Interviewer: The target is a DUF2262 domain-containing protein from Bacillota, possibly just one domain of it: MSNIKYNEKEEAYELPYKLWDTSQTVRFYVESEEEIMKHLSVIAQKLAKLDGSRQHIAEQIIDDGFYEGSDAEALAKVLELRNVYVDLDDEDIVVCFETGTDDGYMKDFISVELFADMFEIIDWVNS

The starting binder is a nanobody, numbered sequentially along its chain: QVQLQESGGGLVQPGGSLRLSCAASGTDVKYAALGWYRQAPGKERELVASIERRRYKKYAESVEGRFTISRDNVKNTLYLQMNSLKPEDTAMYYCRDLRTRSWGQGTQVTVSS

The predicted pose of the binder on its target:
């Protein structure tokens, strides 16, 4: 049985995938399941990089000024993966998610984008 | 340098519709992370809707199901279709490029009978 299912409301394919030791629903905003299969090796590679980058992402959040604490290891333990999705760009395969903590400062979640093997943080609420 | 120009605001009765436009230059809307924000008098600016990359869209809970964000890659323009408008939607509406943090100048939407 295929693990990939189409979500009509989101207009996206969905795949259960373990990230940061939790089960996530990864969404693919693509025109067909074939597009996922065509790029499966690169998608897997980028998801593996995300899975292994929890500490690095916490460090970057602190360095970019989106969290007032300085303990990246402590931040990494409480970061969440929300709305994990993949998009097929003309130049690369992009993996994105929303993250934050319950500490009040990050109540409005930020987006983290893996593009060209670089993580970039997008602030939806503040400059 | 990114430049954003909003248009399409105006006065409309409750239950009515408007479509806002944000003409962009210095960025390619096909690949940009773009958003619509609004600011009512005496309130802070809040995210209304955003579009990231080609297809990922996000909406504030208060507008979900009524507003639709979209773009026209040929015209390099971002849109916000606003249906079933309520007095609470009255605000100055701003377009933003989320990566460069550039803002447009805003267009006023007023929902009043």
């Amino acid at each position: 049985m295929s693990n990939i299912k189409y979500n009509e409301k989101e207009e996206a394919y969905e795949l259960p995938y373990k990230l940061w030791d939790t089960s996530q629903t990864v969404r693919f905003y693509v025109e067909s399941e074939e597009e996922i299969m065509k790029h499966l090796s690169v998608i897997a590679q980028k998801l593996a990089k995300l899975d292994g980058s929890r500490q690095h992402i916490a460090e970057q959040i602190i360095d970019d000024g989106f969290y007032e604490g300085s303990d990246a290891e402590a931040l990494a333990k409480v970061l969440e993966l929300r709305n994990v999705y993949v998009d097929l760009d003309d130049e690369d395969i992009v993996v994105c998610f929303e993250t934050g903590t319950d500490d009040g400062y990050m109540k409005d979640f930020i987006s983290v984008e893996l593009f060209a093997d670089m993580f970039e943080i997008i602030d939806w609420v503040n400059s | 340098q990114v430049q954003l120009q909003e248009s399409g605001g105006g006065l409309v009765q409750p239950g009515g519709s408007l479509r806002l436009s944000c003409a962009a230059s210095g960025t390619d809307v096909k690949y940009a992370a773009l958003g619509w924000y609004r600011q009512a008098p005496g309130k802070e600016r809040e995210l209304v809707a955003s579009i990231e990359r080609r297809r990922y869209k996000k909406y504030a809970e208060s507008v979900e199901g009524r507003f639709t964000i979209s773009r026209d890659n040929v015209k390099n323009t971002l849109y916000l279709q606003m249906n079933s408008l309520k007095p609470e939607d009255t605000a100055m509406y701003y377009c933003r490029d989320l990566r460069t943090r550039s803002w447009g100048q805003g267009t006023q939407v007023t929902v009043s009978s």

What is the site like?

Designer: It is mostly strands and loops, where acidic target residues such as D87, E113 and D123 mingle with hydrophobic ones such as V94, F115 and W124. The starting nanobody has no reliable modelled position on the target. Every structure and binding effect here is a computer's judgement of a predicted interface, not a measurement. Each candidate is compared with the template, the best design so far.

Interviewer: What comes of replacing R with F at position 54, in CDR2?

Designer: It outperforms the start in silico and becomes the template. The nanobody now settles into place, with F54 against target D87, L88, D89, D92, V94 and F115. Although this patch is acidic, V94 and F115 offer a greasy surface that probably suits a ring.

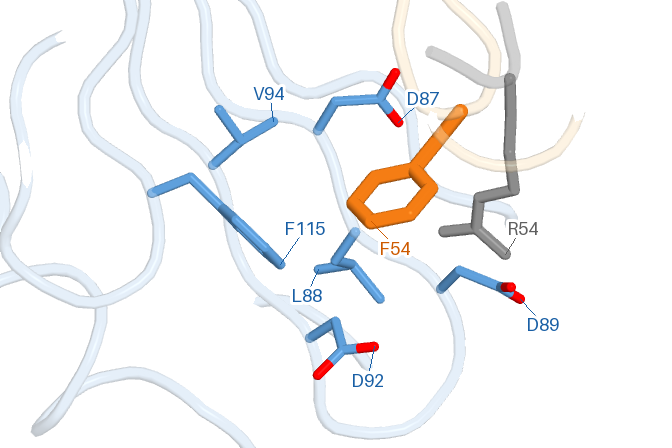
R to F at position 54 near target D87, V94 and F115, with the old side chain gray, the new one orange and target residues blue. Each close-up shows one of several predicted models, with close polar atoms joined by dashes; a bond that most other predictions lack is treated as absent in the text.

Interviewer: And F to M at position 54?

Designer: The predicted effect is negative. With methionine replacing the ring against target V94 and F115, the model cannot place the binder with confidence. Hydrophobic character alone seems insufficient here.

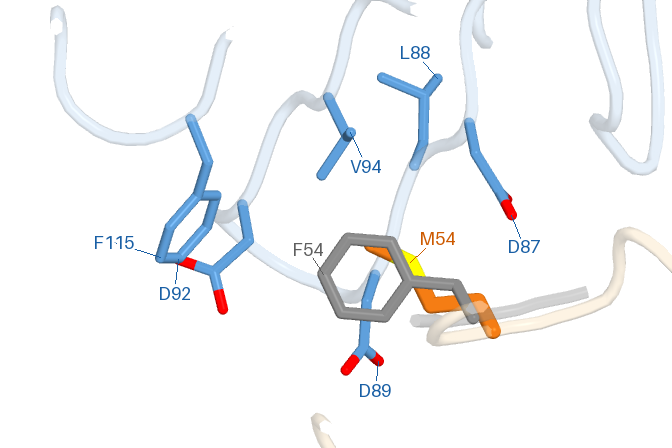
F to M at position 54, with target D87, V94 and F115.

Interviewer: How does R to D at position 55 fare?

Designer: It underperforms badly in silico. R55 lies against target Y29 and hydrogen bonds to the backbone of Y29 and L88, while its own backbone bonds to target D87. With aspartate, no dependable pose remains. A short acid cannot imitate arginine's reach, and nearby acids may repel it.

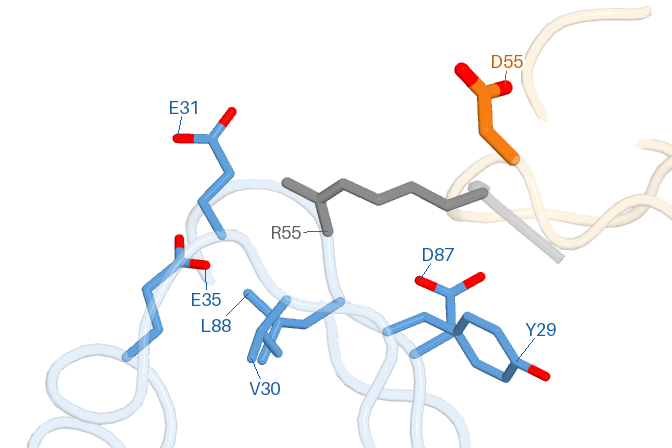
R to D at position 55, overlaid on the template's pose, with target Y29, D87 and L88.

Interviewer: In CDR3, what about L to Y at position 98?

Designer: That has a negative predicted effect. Tyrosine still touches target I122 and W124, but leucine's backbone-to-backbone hydrogen bond with target D123 disappears. So do binder R96's bonds to D123 and binder R55's to target L88, although binder K30 gains a salt bridge with target D89. The bulky ring may push the loop out of alignment.

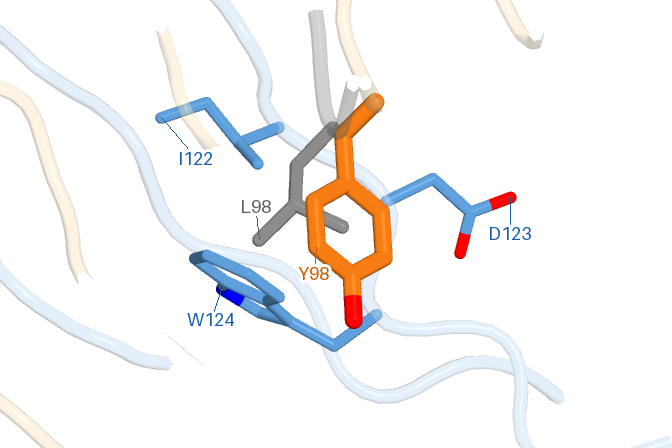
L to Y at position 98, with target I122, D123 and W124.

Interviewer: What does R to L at position 53 do?

Designer: The candidate heavily underperforms in silico. R53 forms salt bridges with target E113 and E120 and leans on target F115. Leucine cannot pair with those acids, which may be why the binder loses its defined placement.

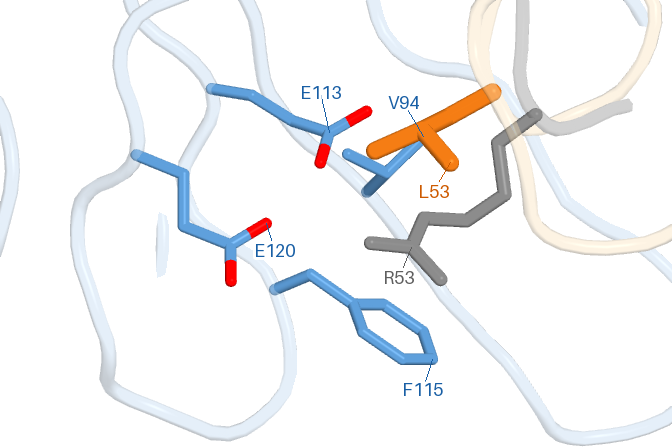
R to L at position 53, overlaid on the template's pose, with target E113, F115 and E120.

Interviewer: And R to L at position 96?

Designer: The predicted effect is neutral, so the template stays. Leucine gives up arginine's salt bridge and hydrogen bond to target D123 but keeps contact with target V125, and binder E52 gains contact with target I122. This charge pair appears dispensable.

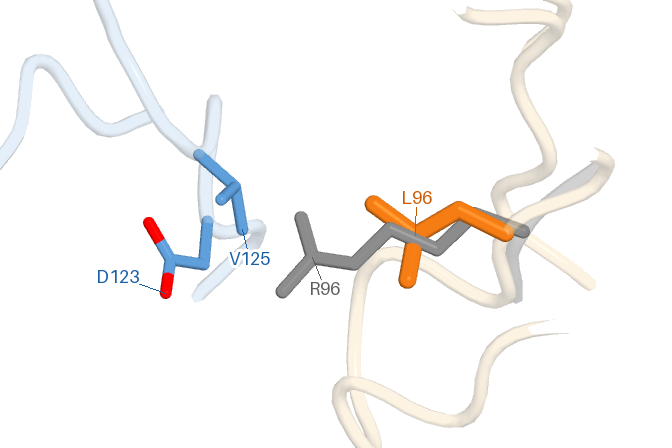
R to L at position 96, with target D123 and V125.

Interviewer: In CDR1, what happens with Y to W at position 31?

Designer: It performs on a par with the template in silico and is not kept. Y31 only grazes target D92, whereas tryptophan reaches target F115, and binder R53 adds contact with target E113. The extra packing brings no evident benefit.

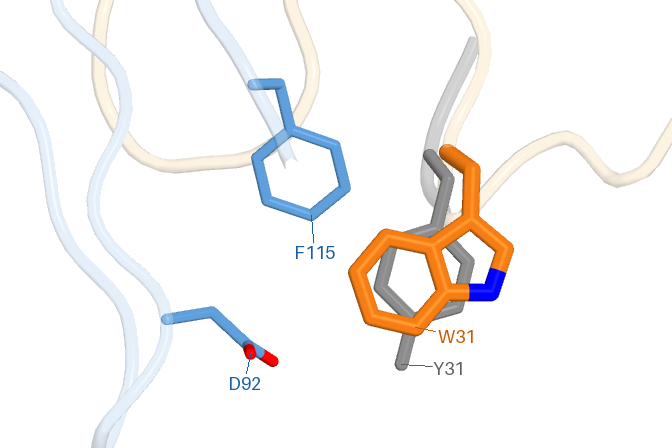
Y to W at position 31, with target D92 and F115.

Interviewer: How about R to I at position 101?

Designer: This one underperforms in silico. Arginine rests against target F66 and D123, while the shorter isoleucine finds no lasting partner. Binder R96's salt bridge and binder L98's backbone bond to D123 also go, suggesting that R101 helps hold CDR3 in place.

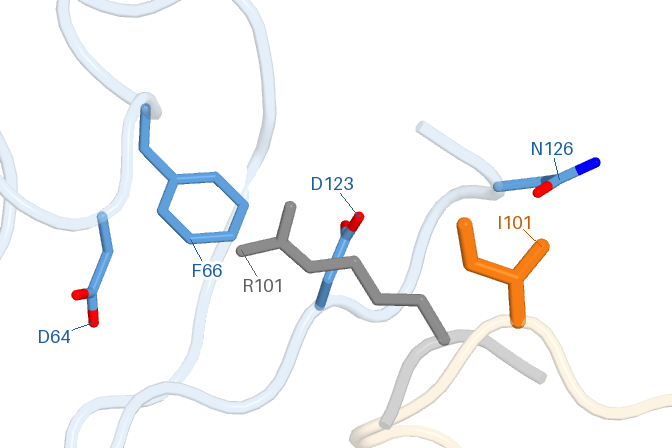
R to I at position 101, with target F66 and D123.

Interviewer: What follows from A to G at position 33?

Designer: The predicted effect is negative. Alanine's methyl touches target I122, and glycine loses that contact. Binder Y31 and R53 gain packing elsewhere, apparently without compensating. The missing methyl or a more flexible backbone could be responsible.

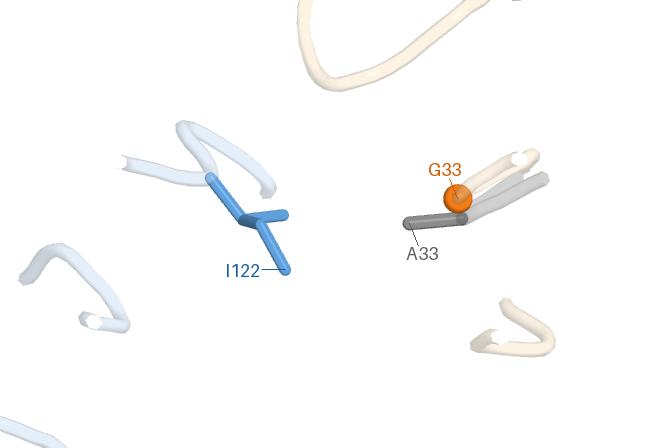
A to G at position 33, with target I122.

Interviewer: And R to I at position 53?

Designer: In silico, it underperforms by a wide margin. The salt bridges to target E113 and E120 are forfeited, and the pose becomes uncertain. As with leucine, a hydrophobic side chain seems a poor match for those acids.

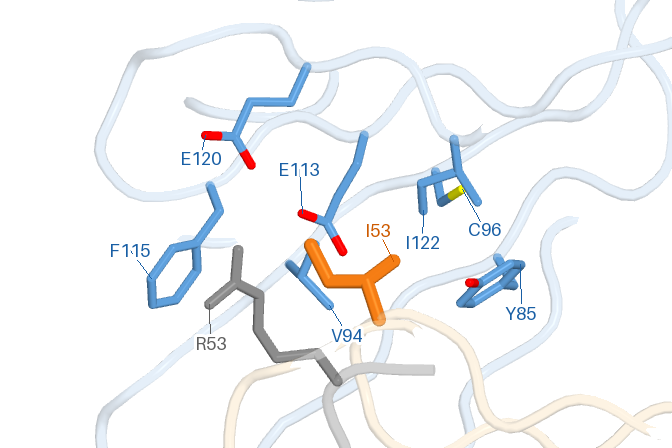
R to I at position 53, overlaid on the template's pose, with target E113, F115 and E120.

Interviewer: What about E to F at position 52?

Designer: The predicted effect is strongly positive, and this becomes the template, carrying F52 and F54. Glutamate hydrogen bonds to target Y85 and touches W124, but sits close to the like charge of target E113. Phenylalanine instead nestles against target C96, S111 and I122. Binder R53 adds packing with target V94 and E113, and binder L47's backbone bonds to target N126. Relieved repulsion and better hydrophobic contact probably both contribute.

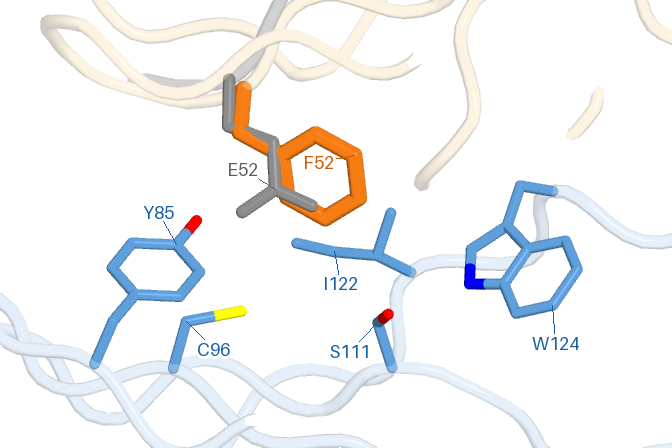
E to F at position 52, with target Y85, C96, S111 and I122.

Interviewer: How does R to S at position 53 compare?

Designer: It underperforms the new template in silico. Serine keeps contact with target V94 and trades the salt bridge to target E113 for a hydrogen bond, but no longer reaches target F115. Binder Y31 gains contacts with target D92 and F115, while binder F52 leaves target C96 and S111. A small polar group seems only a partial substitute.

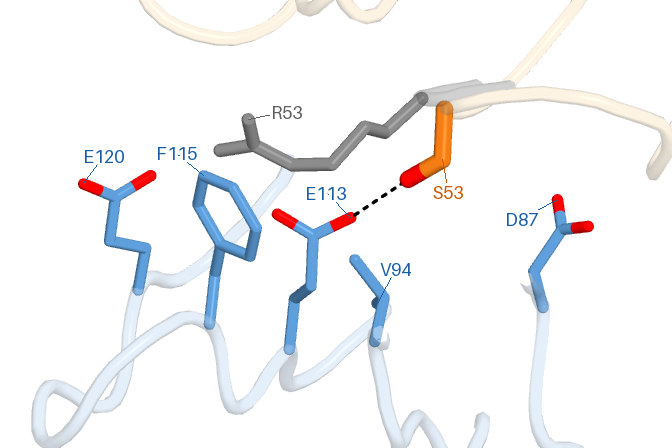
R to S at position 53, with target V94, E113 and F115.

Interviewer: And R to I at position 99?

Designer: The prediction is essentially unchanged, and the template stands. Isoleucine still touches target E120 but gives up arginine's salt bridges to E113 and E120. Binder Y31 and F52 gain packing, while binder R45 and R96 lose hydrogen bonds. R53 also pairs with E113, which may make R99's charge less necessary.

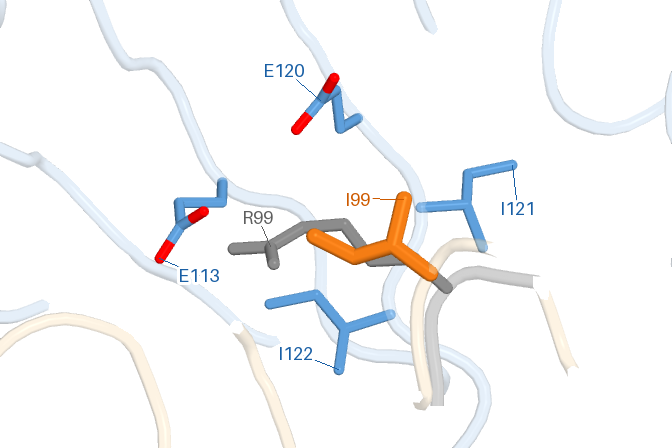
R to I at position 99, with target E113 and E120.

Interviewer: With F52 present, what does F to M at position 54 do?

Designer: Its predicted effect is strongly negative. Methionine touches the same target residues as the ring, including V94 and F115, and the only loss is binder L47's backbone bond to target N126. The contacts hardly explain so large a drop, though a flat, rigid ring may fit more snugly.

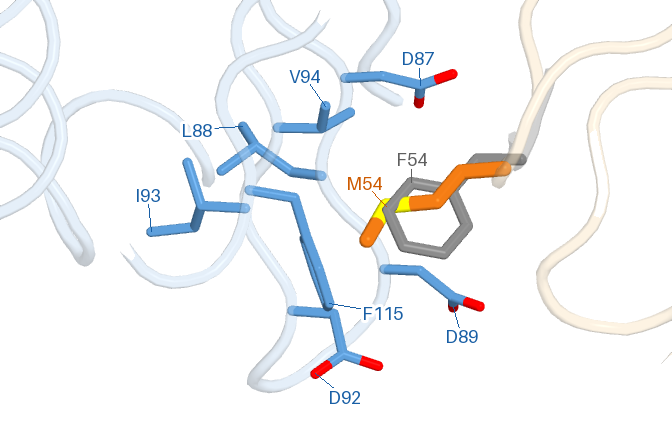
F to M at position 54, with target D89, D92, V94 and F115.

Interviewer: What about L to M at position 98?

Designer: It greatly outperforms the template in silico and takes its place, so M98 joins F52 and F54. Methionine keeps leucine's contacts with target I122, D123 and W124, including the backbone bond to D123. Binder Y37 and F52 now meet W124, and binder Y56 hydrogen bonds to target E98, while backbone bonds to target N126 and F52's contact with target C96 disappear. The flexible, unbranched chain may let its neighbours settle around W124.

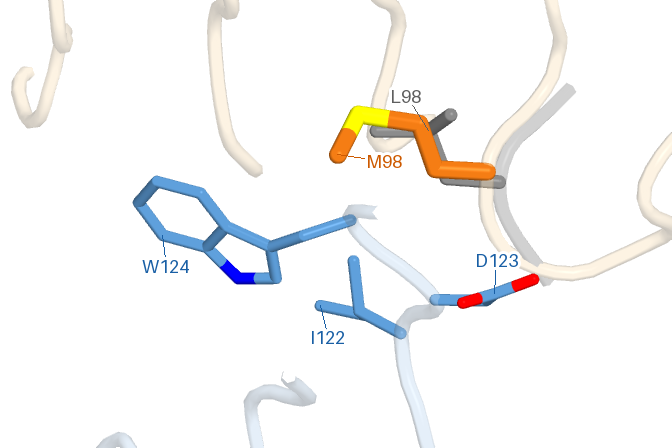
L to M at position 98, with target I122, D123 and W124.

Interviewer: What comes of R to G at position 53?

Designer: A large negative effect is predicted. Glycine merely brushes target D87, leaving arginine's partners E113, E120 and F115 behind. New contacts from binder Y31 and F54 evidently cannot make up for that. Arginine's combination of length and charge seems hard to replace here.

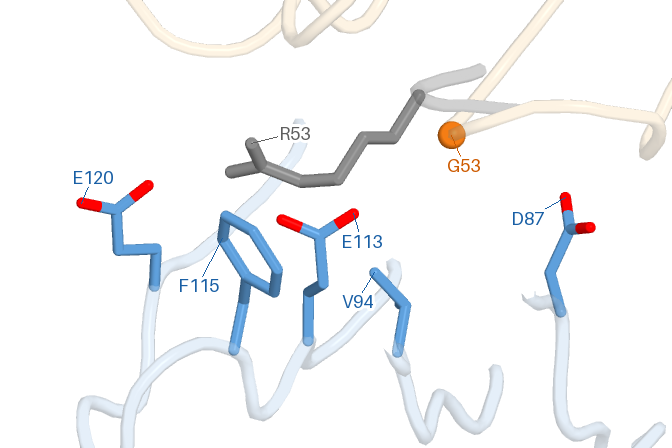
R to G at position 53, with target D87, E113, F115 and E120.

Interviewer: And Y to D at position 56?

Designer: The candidate sharply underperforms in silico. Y56 lies against target Y29 and Y85 and hydrogen bonds to target E98 and, through its backbone, D87. With aspartate, the model finds no convincing arrangement, plausibly because it removes aromatic packing and brings negative charge to an acidic surface.

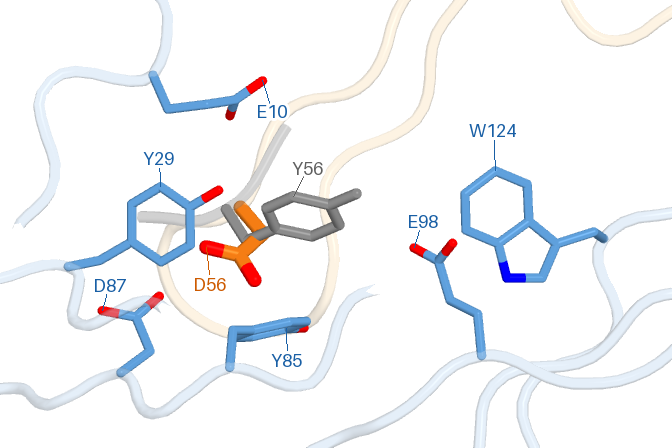
Y to D at position 56, overlaid on the template's pose, with target Y29, Y85, D87 and E98.

Interviewer: How does M to N at position 98 fare?

Designer: The predicted effect is very negative. Asparagine preserves the backbone bond to target D123 and still touches W124, but loses target I122. Other contacts around W124 reshuffle, and binder R53 loses its salt bridge to target E120. The backbone bond apparently needs a suitably shaped hydrophobic side chain alongside it.

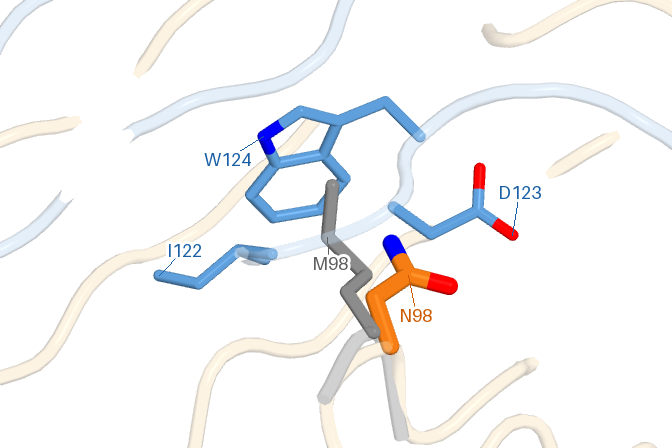
M to N at position 98, with target I122, D123 and W124.

Interviewer: What about F to Y at position 54?

Designer: It matches the template in silico and is not adopted. Tyrosine keeps the ring's target contacts except F115, and binder R55 loses its packing against target D87. Together with the methionine candidates, this suggests that the aromatic ring matters and an added hydroxyl is tolerated.

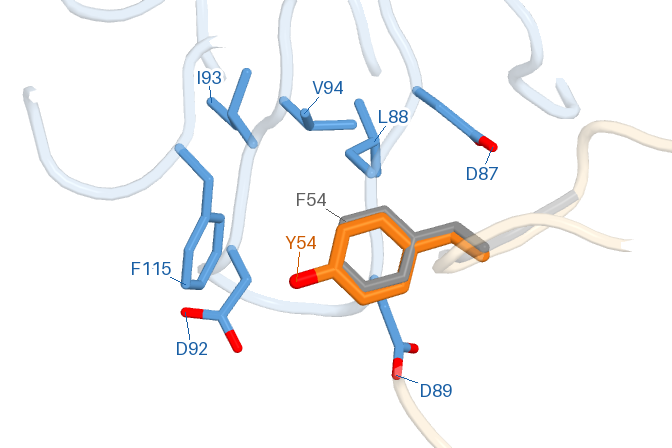
F to Y at position 54, with target D87, D92, V94 and F115.

Interviewer: Which design comes out best overall?

Designer: The one with R to F at position 54, E to F at position 52 and L to M at position 98. It far outperforms the start in silico and has a confidently predicted interface. Its sequence is: QVQLQESGGGLVQPGGSLRLSCAASGTDVKYAALGWYRQAPGKERELVASIFRFRYKKYAESVEGRFTISRDNVKNTLYLQMNSLKPEDTAMYYCRDMRTRSWGQGTQVTVSS

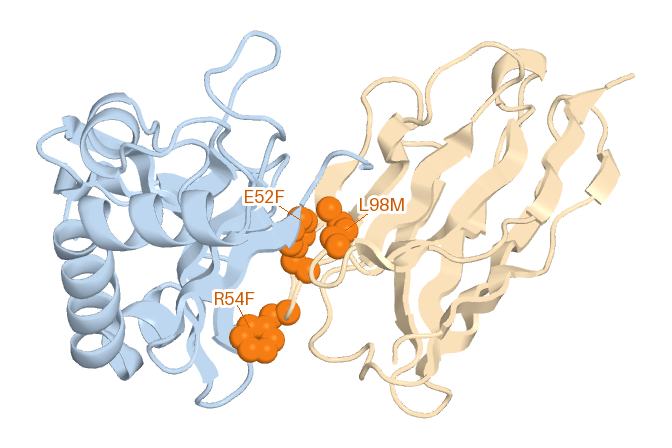
The whole final complex, with the target pale blue, the binder pale orange and side chains that differ from the start as orange spheres.

Interviewer: So what does this target want from a binder?

Designer: The predictions favor a CDR2 that combines rings with positive charge. That means phenylalanine at 52 against target I122 and W124, phenylalanine or tyrosine at 54 by target V94, and arginine at 53 reaching target E113 and E120. They also favor keeping R55 and Y56 by target Y29 and D87, though each is compared only with aspartate.

In CDR3, they favor methionine at 98, touching target I122 and W124 with its backbone bonded to D123, supported by R101 near target F66. CDR1's A33 against target I122 is worth keeping too. Positions 31, 96 and 99 each tolerate the replacement tried, so a modelled salt bridge is not always essential.

The predictions argue against acids at 52, 55 and 56, against giving up arginine at 53 or the ring at 54, and against a bulky ring or a short polar side chain at 98.